Biochemist: The target is a DUF4177 domain-containing protein from Thermus, possibly just one domain of it: MPWEYKVYPLPRDLALPKRKDQTPEQAVSQTIERLLNEMAVGGWEYYRTETVNVSELPGCLGSLLGQKEVTRSFNFIVFRRPRSSS

The starting binder is a nanobody, numbered sequentially along its chain: QVQLVESGGGVVQAGGSLRLSCAASGSLSSALSMAWYRQAPGNVRRLVAAIGIFLGDTNYEDSVRGRFTISRDNAENTVSLQMNSLKPEDTAIYYCNVTLYDSSTRQRSDSWGQGTQVTVSS

Where does it sit?

Structural biologist: Against a target helix running through Q30 to V41, and beside it the strand residues K6, Y8, F79 and R81 and the loop residue W44. All structures and binding effects here are computed, not measured. Each step alters the parent, the best binder so far.

Biochemist: What does F to I at position 54, in CDR2, do?

Structural biologist: It ranks worse than the parent. F54 rests on the target's T31 and L35, its backbone hydrogen-bonding to E38. With the smaller isoleucine, the model cannot place the binder reliably, so the cause is unclear.

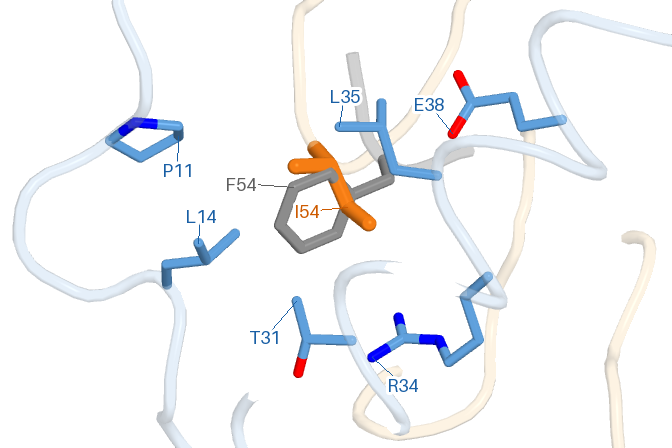
F to I at position 54 near target T31, L35 and E38, with the old side chain gray, the new orange and target residues blue. Here and below, any dashes link polar atoms that lie close in one sampled model; the description keeps to bonds found in a majority of the models.

Biochemist: And G to N at 52 with N to T at 59, both in CDR2?

Structural biologist: That scores far below the parent. G52 only grazes the target's E38, while N59 hydrogen-bonds to its W44 and R81. No dependable pose remains, and either change could be responsible.

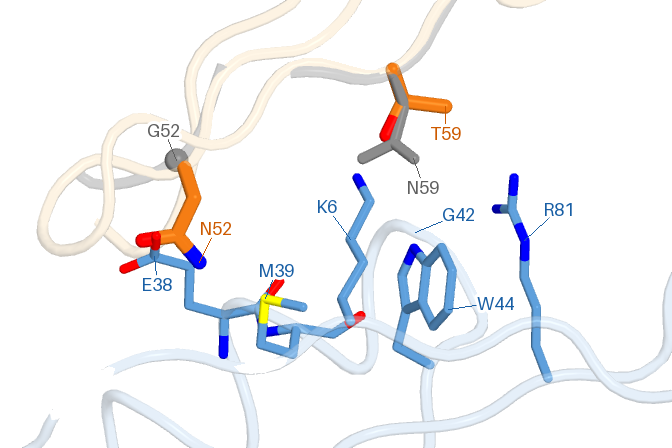
G to N at 52 and N to T at 59, overlaid on the parent's pose, with target E38, W44 and R81.

Biochemist: D to Y at 57, in the same loop?

Structural biologist: It ranks far lower. D57 lies against the target's K6, Y8 and M39, forming a salt bridge with K6 and a hydrogen bond with Y8. Tyrosine removes the charge and adds bulk, which may be why the placement becomes uncertain.

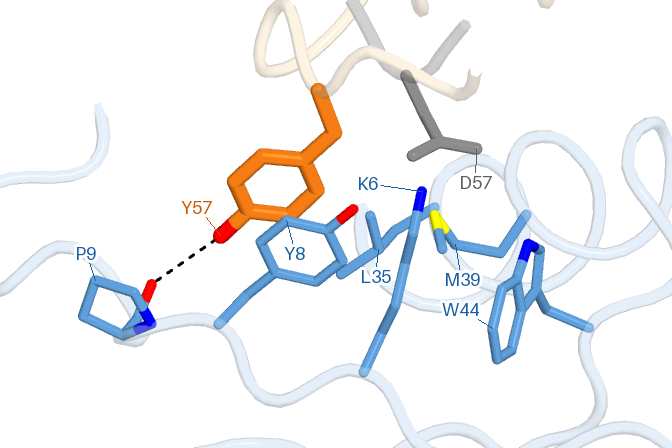
D to Y at 57, with target K6, Y8 and M39.

Biochemist: What about L to Y at 32, in CDR1, with G to R at 52?

Structural biologist: The pair is predicted to bind far worse. L32 nestles among R34, N37, E38 and V41 on the target helix. Both replacements are bigger, so crowding is plausible, but there is no trustworthy pose to confirm it.

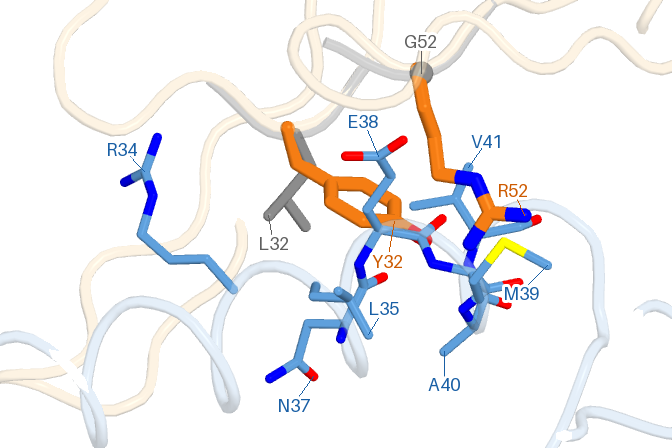
L to Y at 32 and G to R at 52, overlaid on the parent's pose, with target R34, N37, E38 and V41.

Biochemist: L to G at 55, in CDR2?

Structural biologist: Far below the parent, it scores. L55 covers the target's hydrophobic Y8, L35 and M39, and its backbone bonds to E38. Glycine probably leaves that patch bare and loosens the loop; the model finds no settled arrangement.

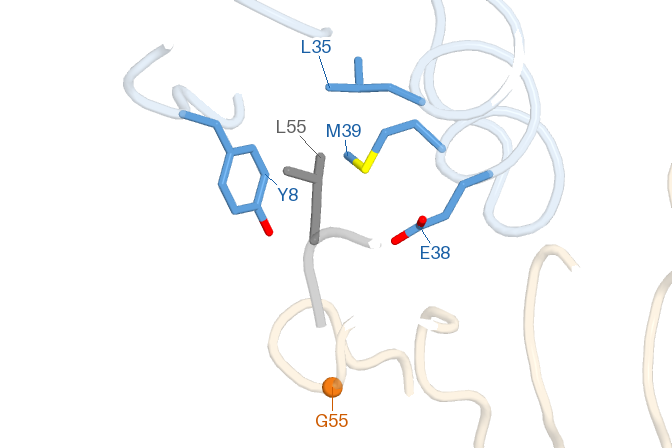
L to G at 55, overlaid on the parent's pose, with target Y8, L35, E38 and M39.

Biochemist: D to H at 57?

Structural biologist: This ranks far worse, with no reliable placement. Histidine can hydrogen-bond, but it has no negative charge for the target's K6, so polarity alone seems insufficient.

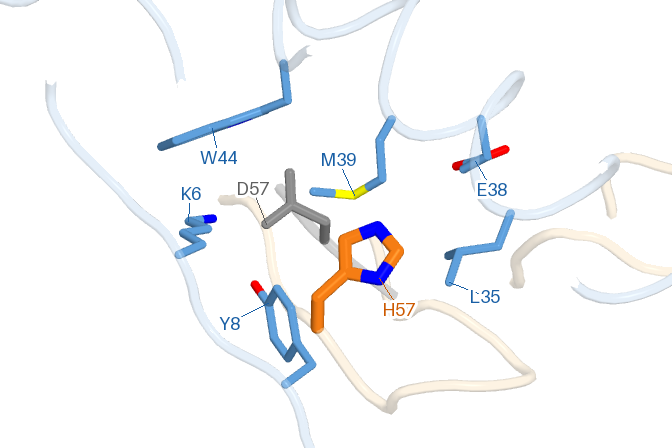
D to H at 57, with target K6, Y8 and M39.

Biochemist: L to F at 32 with G to L at 52?

Structural biologist: Together they score far below the parent, and the pose is uncertain. Both are hydrophobic, yet may be too large where leucine and glycine meet the target's E38.

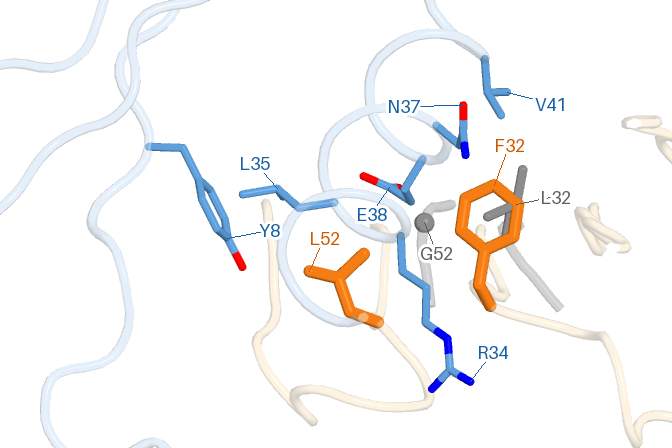
L to F at 32 and G to L at 52, with target R34, E38 and V41.

Biochemist: L to M at 32 with D to L at 57?

Structural biologist: That ranks far lower, leaving no credible pose. Leucine is near aspartate in size but cannot pair with the target's K6. Lost charge could explain it, though methionine's share is unknown.

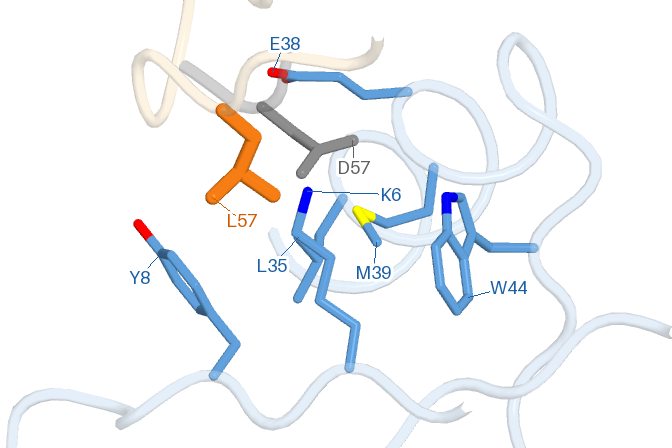
D to L at 57, with target K6, Y8 and M39.

Biochemist: L to E at 28 with L to F at 32, both in CDR1?

Structural biologist: Predicted binding is far worse, and the placement is doubtful. L28 has no lasting contact with the target, so suspicion falls on the ring at 32, although a new charge at 28 might disturb the loop.

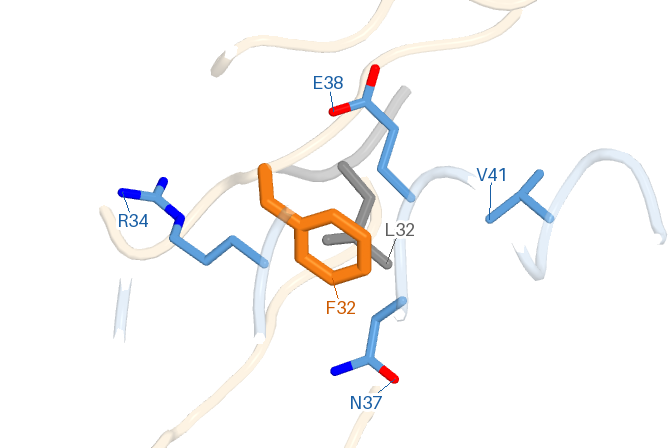
L to F at 32, with target R34, N37, E38 and V41.

Biochemist: L to F at 32 with N to G at 59?

Structural biologist: It ranks far worse, again without a firm pose. Glycine cannot make N59's side-chain bonds to the target's W44 and R81. Phenylalanine at 32 recurs in poor variants, but always with another change.

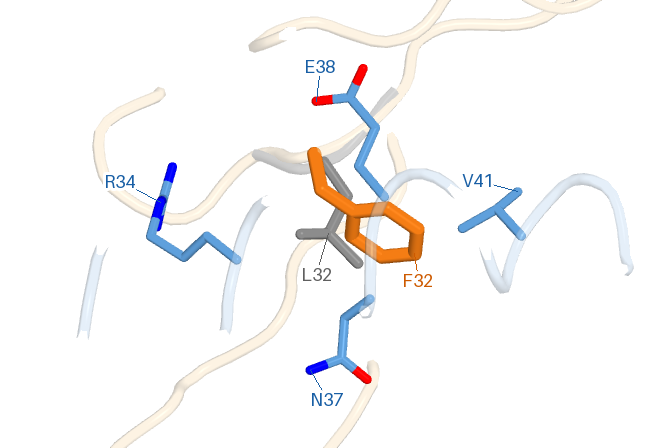
L to F at 32, overlaid on the parent's pose, with target R34, N37, E38 and V41.

Biochemist: F to I at 54 with G to K at 56, in CDR2?

Structural biologist: This scores above the parent and replaces it. I54 lies on the target's R34 and L35 and keeps the backbone bond to E38. G56 hardly reached E38, whereas K56 bonds to it through the backbone, and binder L55 now reaches the target's F79. Since isoleucine alone ranked worse, lysine makes the difference here, perhaps by steadying the loop.

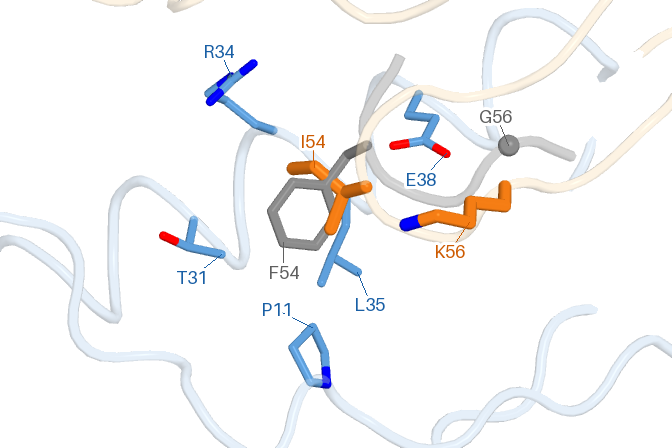
F to I at 54 and G to K at 56, with target R34, L35 and E38.

Biochemist: From there, I to L at 54 with Y to T at 101, in CDR3?

Structural biologist: It ranks lower. L54 keeps isoleucine's contacts, but T101 gives up tyrosine's packing on the target's E33 and N37 and its hydrogen bond to E33. Binder L32 also loses target R34, and L55 loses F79. Shortening 101 is the likelier cause, though it isn't isolated.

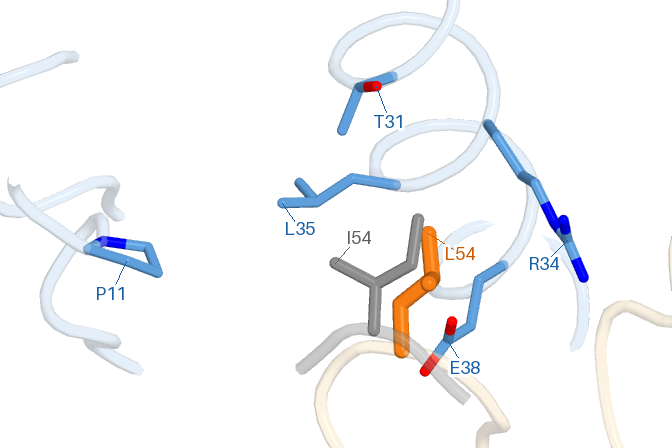
I to L at 54, with target R34, L35 and E38.

Biochemist: S to M at 33, in CDR1, with I back to F at 54?

Structural biologist: That scores below the parent. M33 presses on the target's V41, which serine only brushed. F54 meets target T31, R34 and E38 but leaves L35, and binder A31 loses its backbone bond to R34. Those losses may outweigh the new packing.

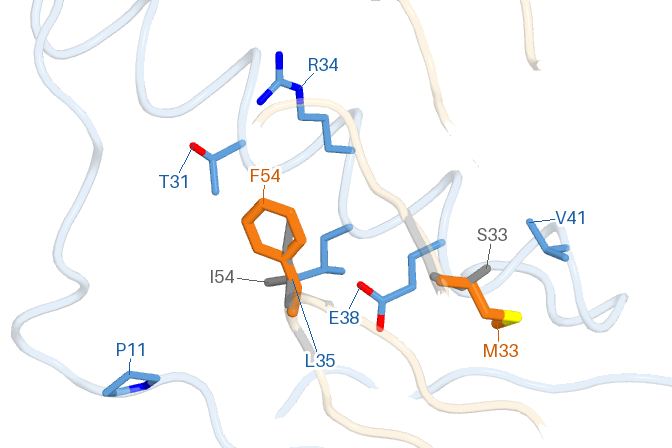
S to M at 33 and I to F at 54, with target R34, L35 and V41.

Biochemist: N to E at 59?

Structural biologist: It is predicted to bind better and becomes the parent. In the preceding parent, N59 only skims the target's K6, W44 and R81. Glutamate forms salt bridges with K6 and R81 and a hydrogen bond with W44. Its extra reach and negative charge appear to suit this basic corner.

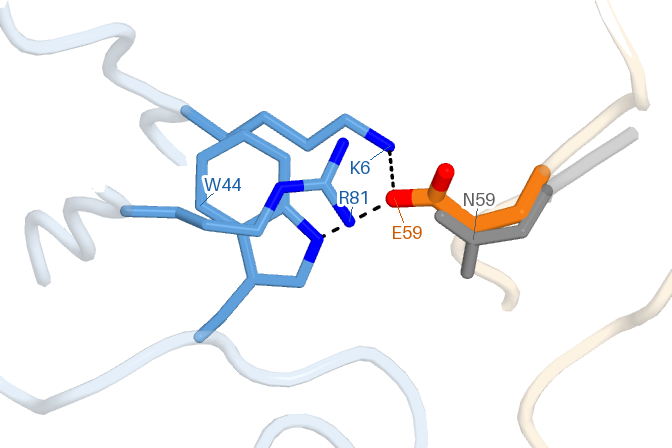
N to E at 59, with target K6, W44 and R81.

Biochemist: D to W at 57 with E to L at 59?

Structural biologist: The pair ranks far lower, with no convincing pose. Both acids facing the target's K6 become hydrophobic, presumably leaving K6 and R81 without charged partners.

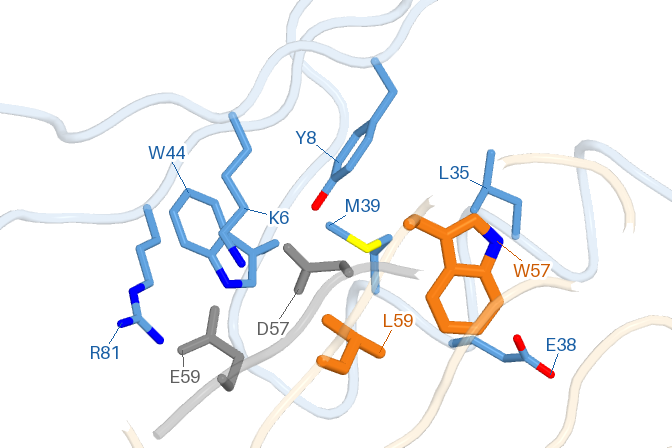
D to W at 57 and E to L at 59, with target K6, Y8 and R81.

Biochemist: S to V at 33 with S to M at 103, in CDR3?

Structural biologist: This ranks higher and is carried forward. The serines scarcely met the target's V41 and E33, respectively. Now V33 sits against target E38 and V41, and M103 lies along Q30, E33 and R34, whose side chains offer nonpolar stems. Binder Y101 gains a hydrogen bond to N37, while K56 loses its bond to E38. Fuller packing probably helps, but the credit can't be divided.

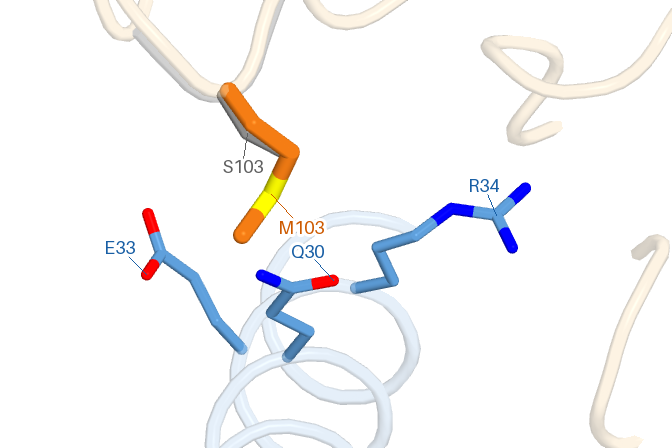
S to M at 103, with target Q30, E33 and R34.

Biochemist: R to N at 106, in CDR3?

Structural biologist: It ranks about level, so the parent stays. A salt bridge to the target's E33 becomes a hydrogen bond, suggesting that charge is dispensable here.

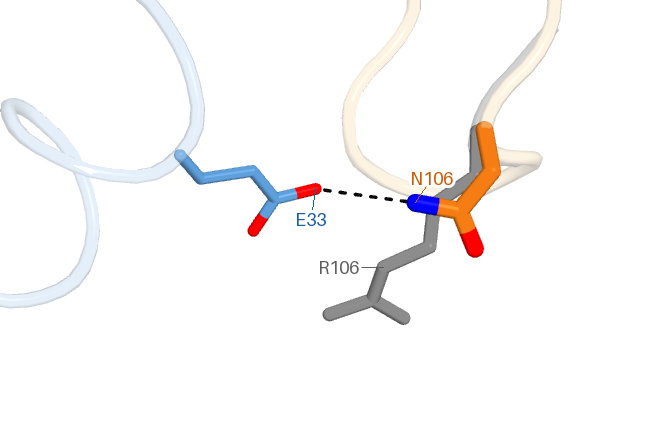
R to N at 106, with target E33.

Biochemist: Which design ranks best overall?

Structural biologist: The one with V33, I54, K56, E59 and M103. It scores far above the start, with a confidently predicted interface: QVQLVESGGGVVQAGGSLRLSCAASGSLSSALVMAWYRQAPGNVRRLVAAIGIILKDTEYEDSVRGRFTISRDNAENTVSLQMNSLKPEDTAIYYCNVTLYDMSTRQRSDSWGQGTQVTVSS

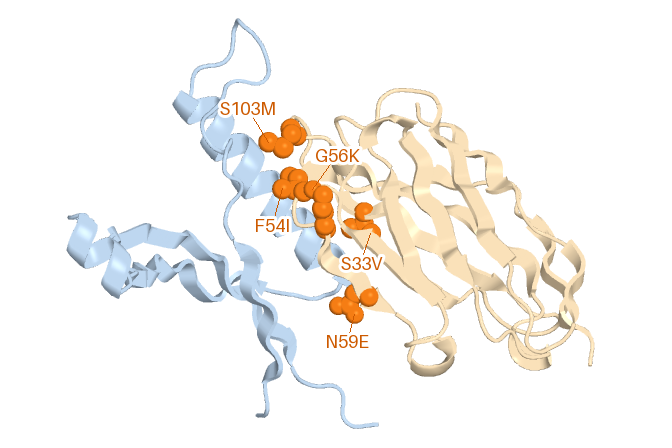
The final complex, target pale blue and binder pale orange, with side chains that differ from the start as orange spheres.

Biochemist: So what does this target want from a binder?

Structural biologist: The predictions favor acids in CDR2: aspartate at 57 for the target's K6 and Y8, and glutamate at 59 for its K6, W44 and R81. They favor leucine at 55 over the target's hydrophobic patch, and isoleucine at 54 when lysine occupies 56, with the loop's backbone bonding to target E38.

Along the target helix, they favor L32, V33, Y101 and M103 in the binder, though none was changed alone. Position 106 accepts either arginine or asparagine. They argue against removing the acid at 57 or the side chain at 55 and, less certainly, against aromatic rings at 32, replacing glycine at 52 or shortening 101.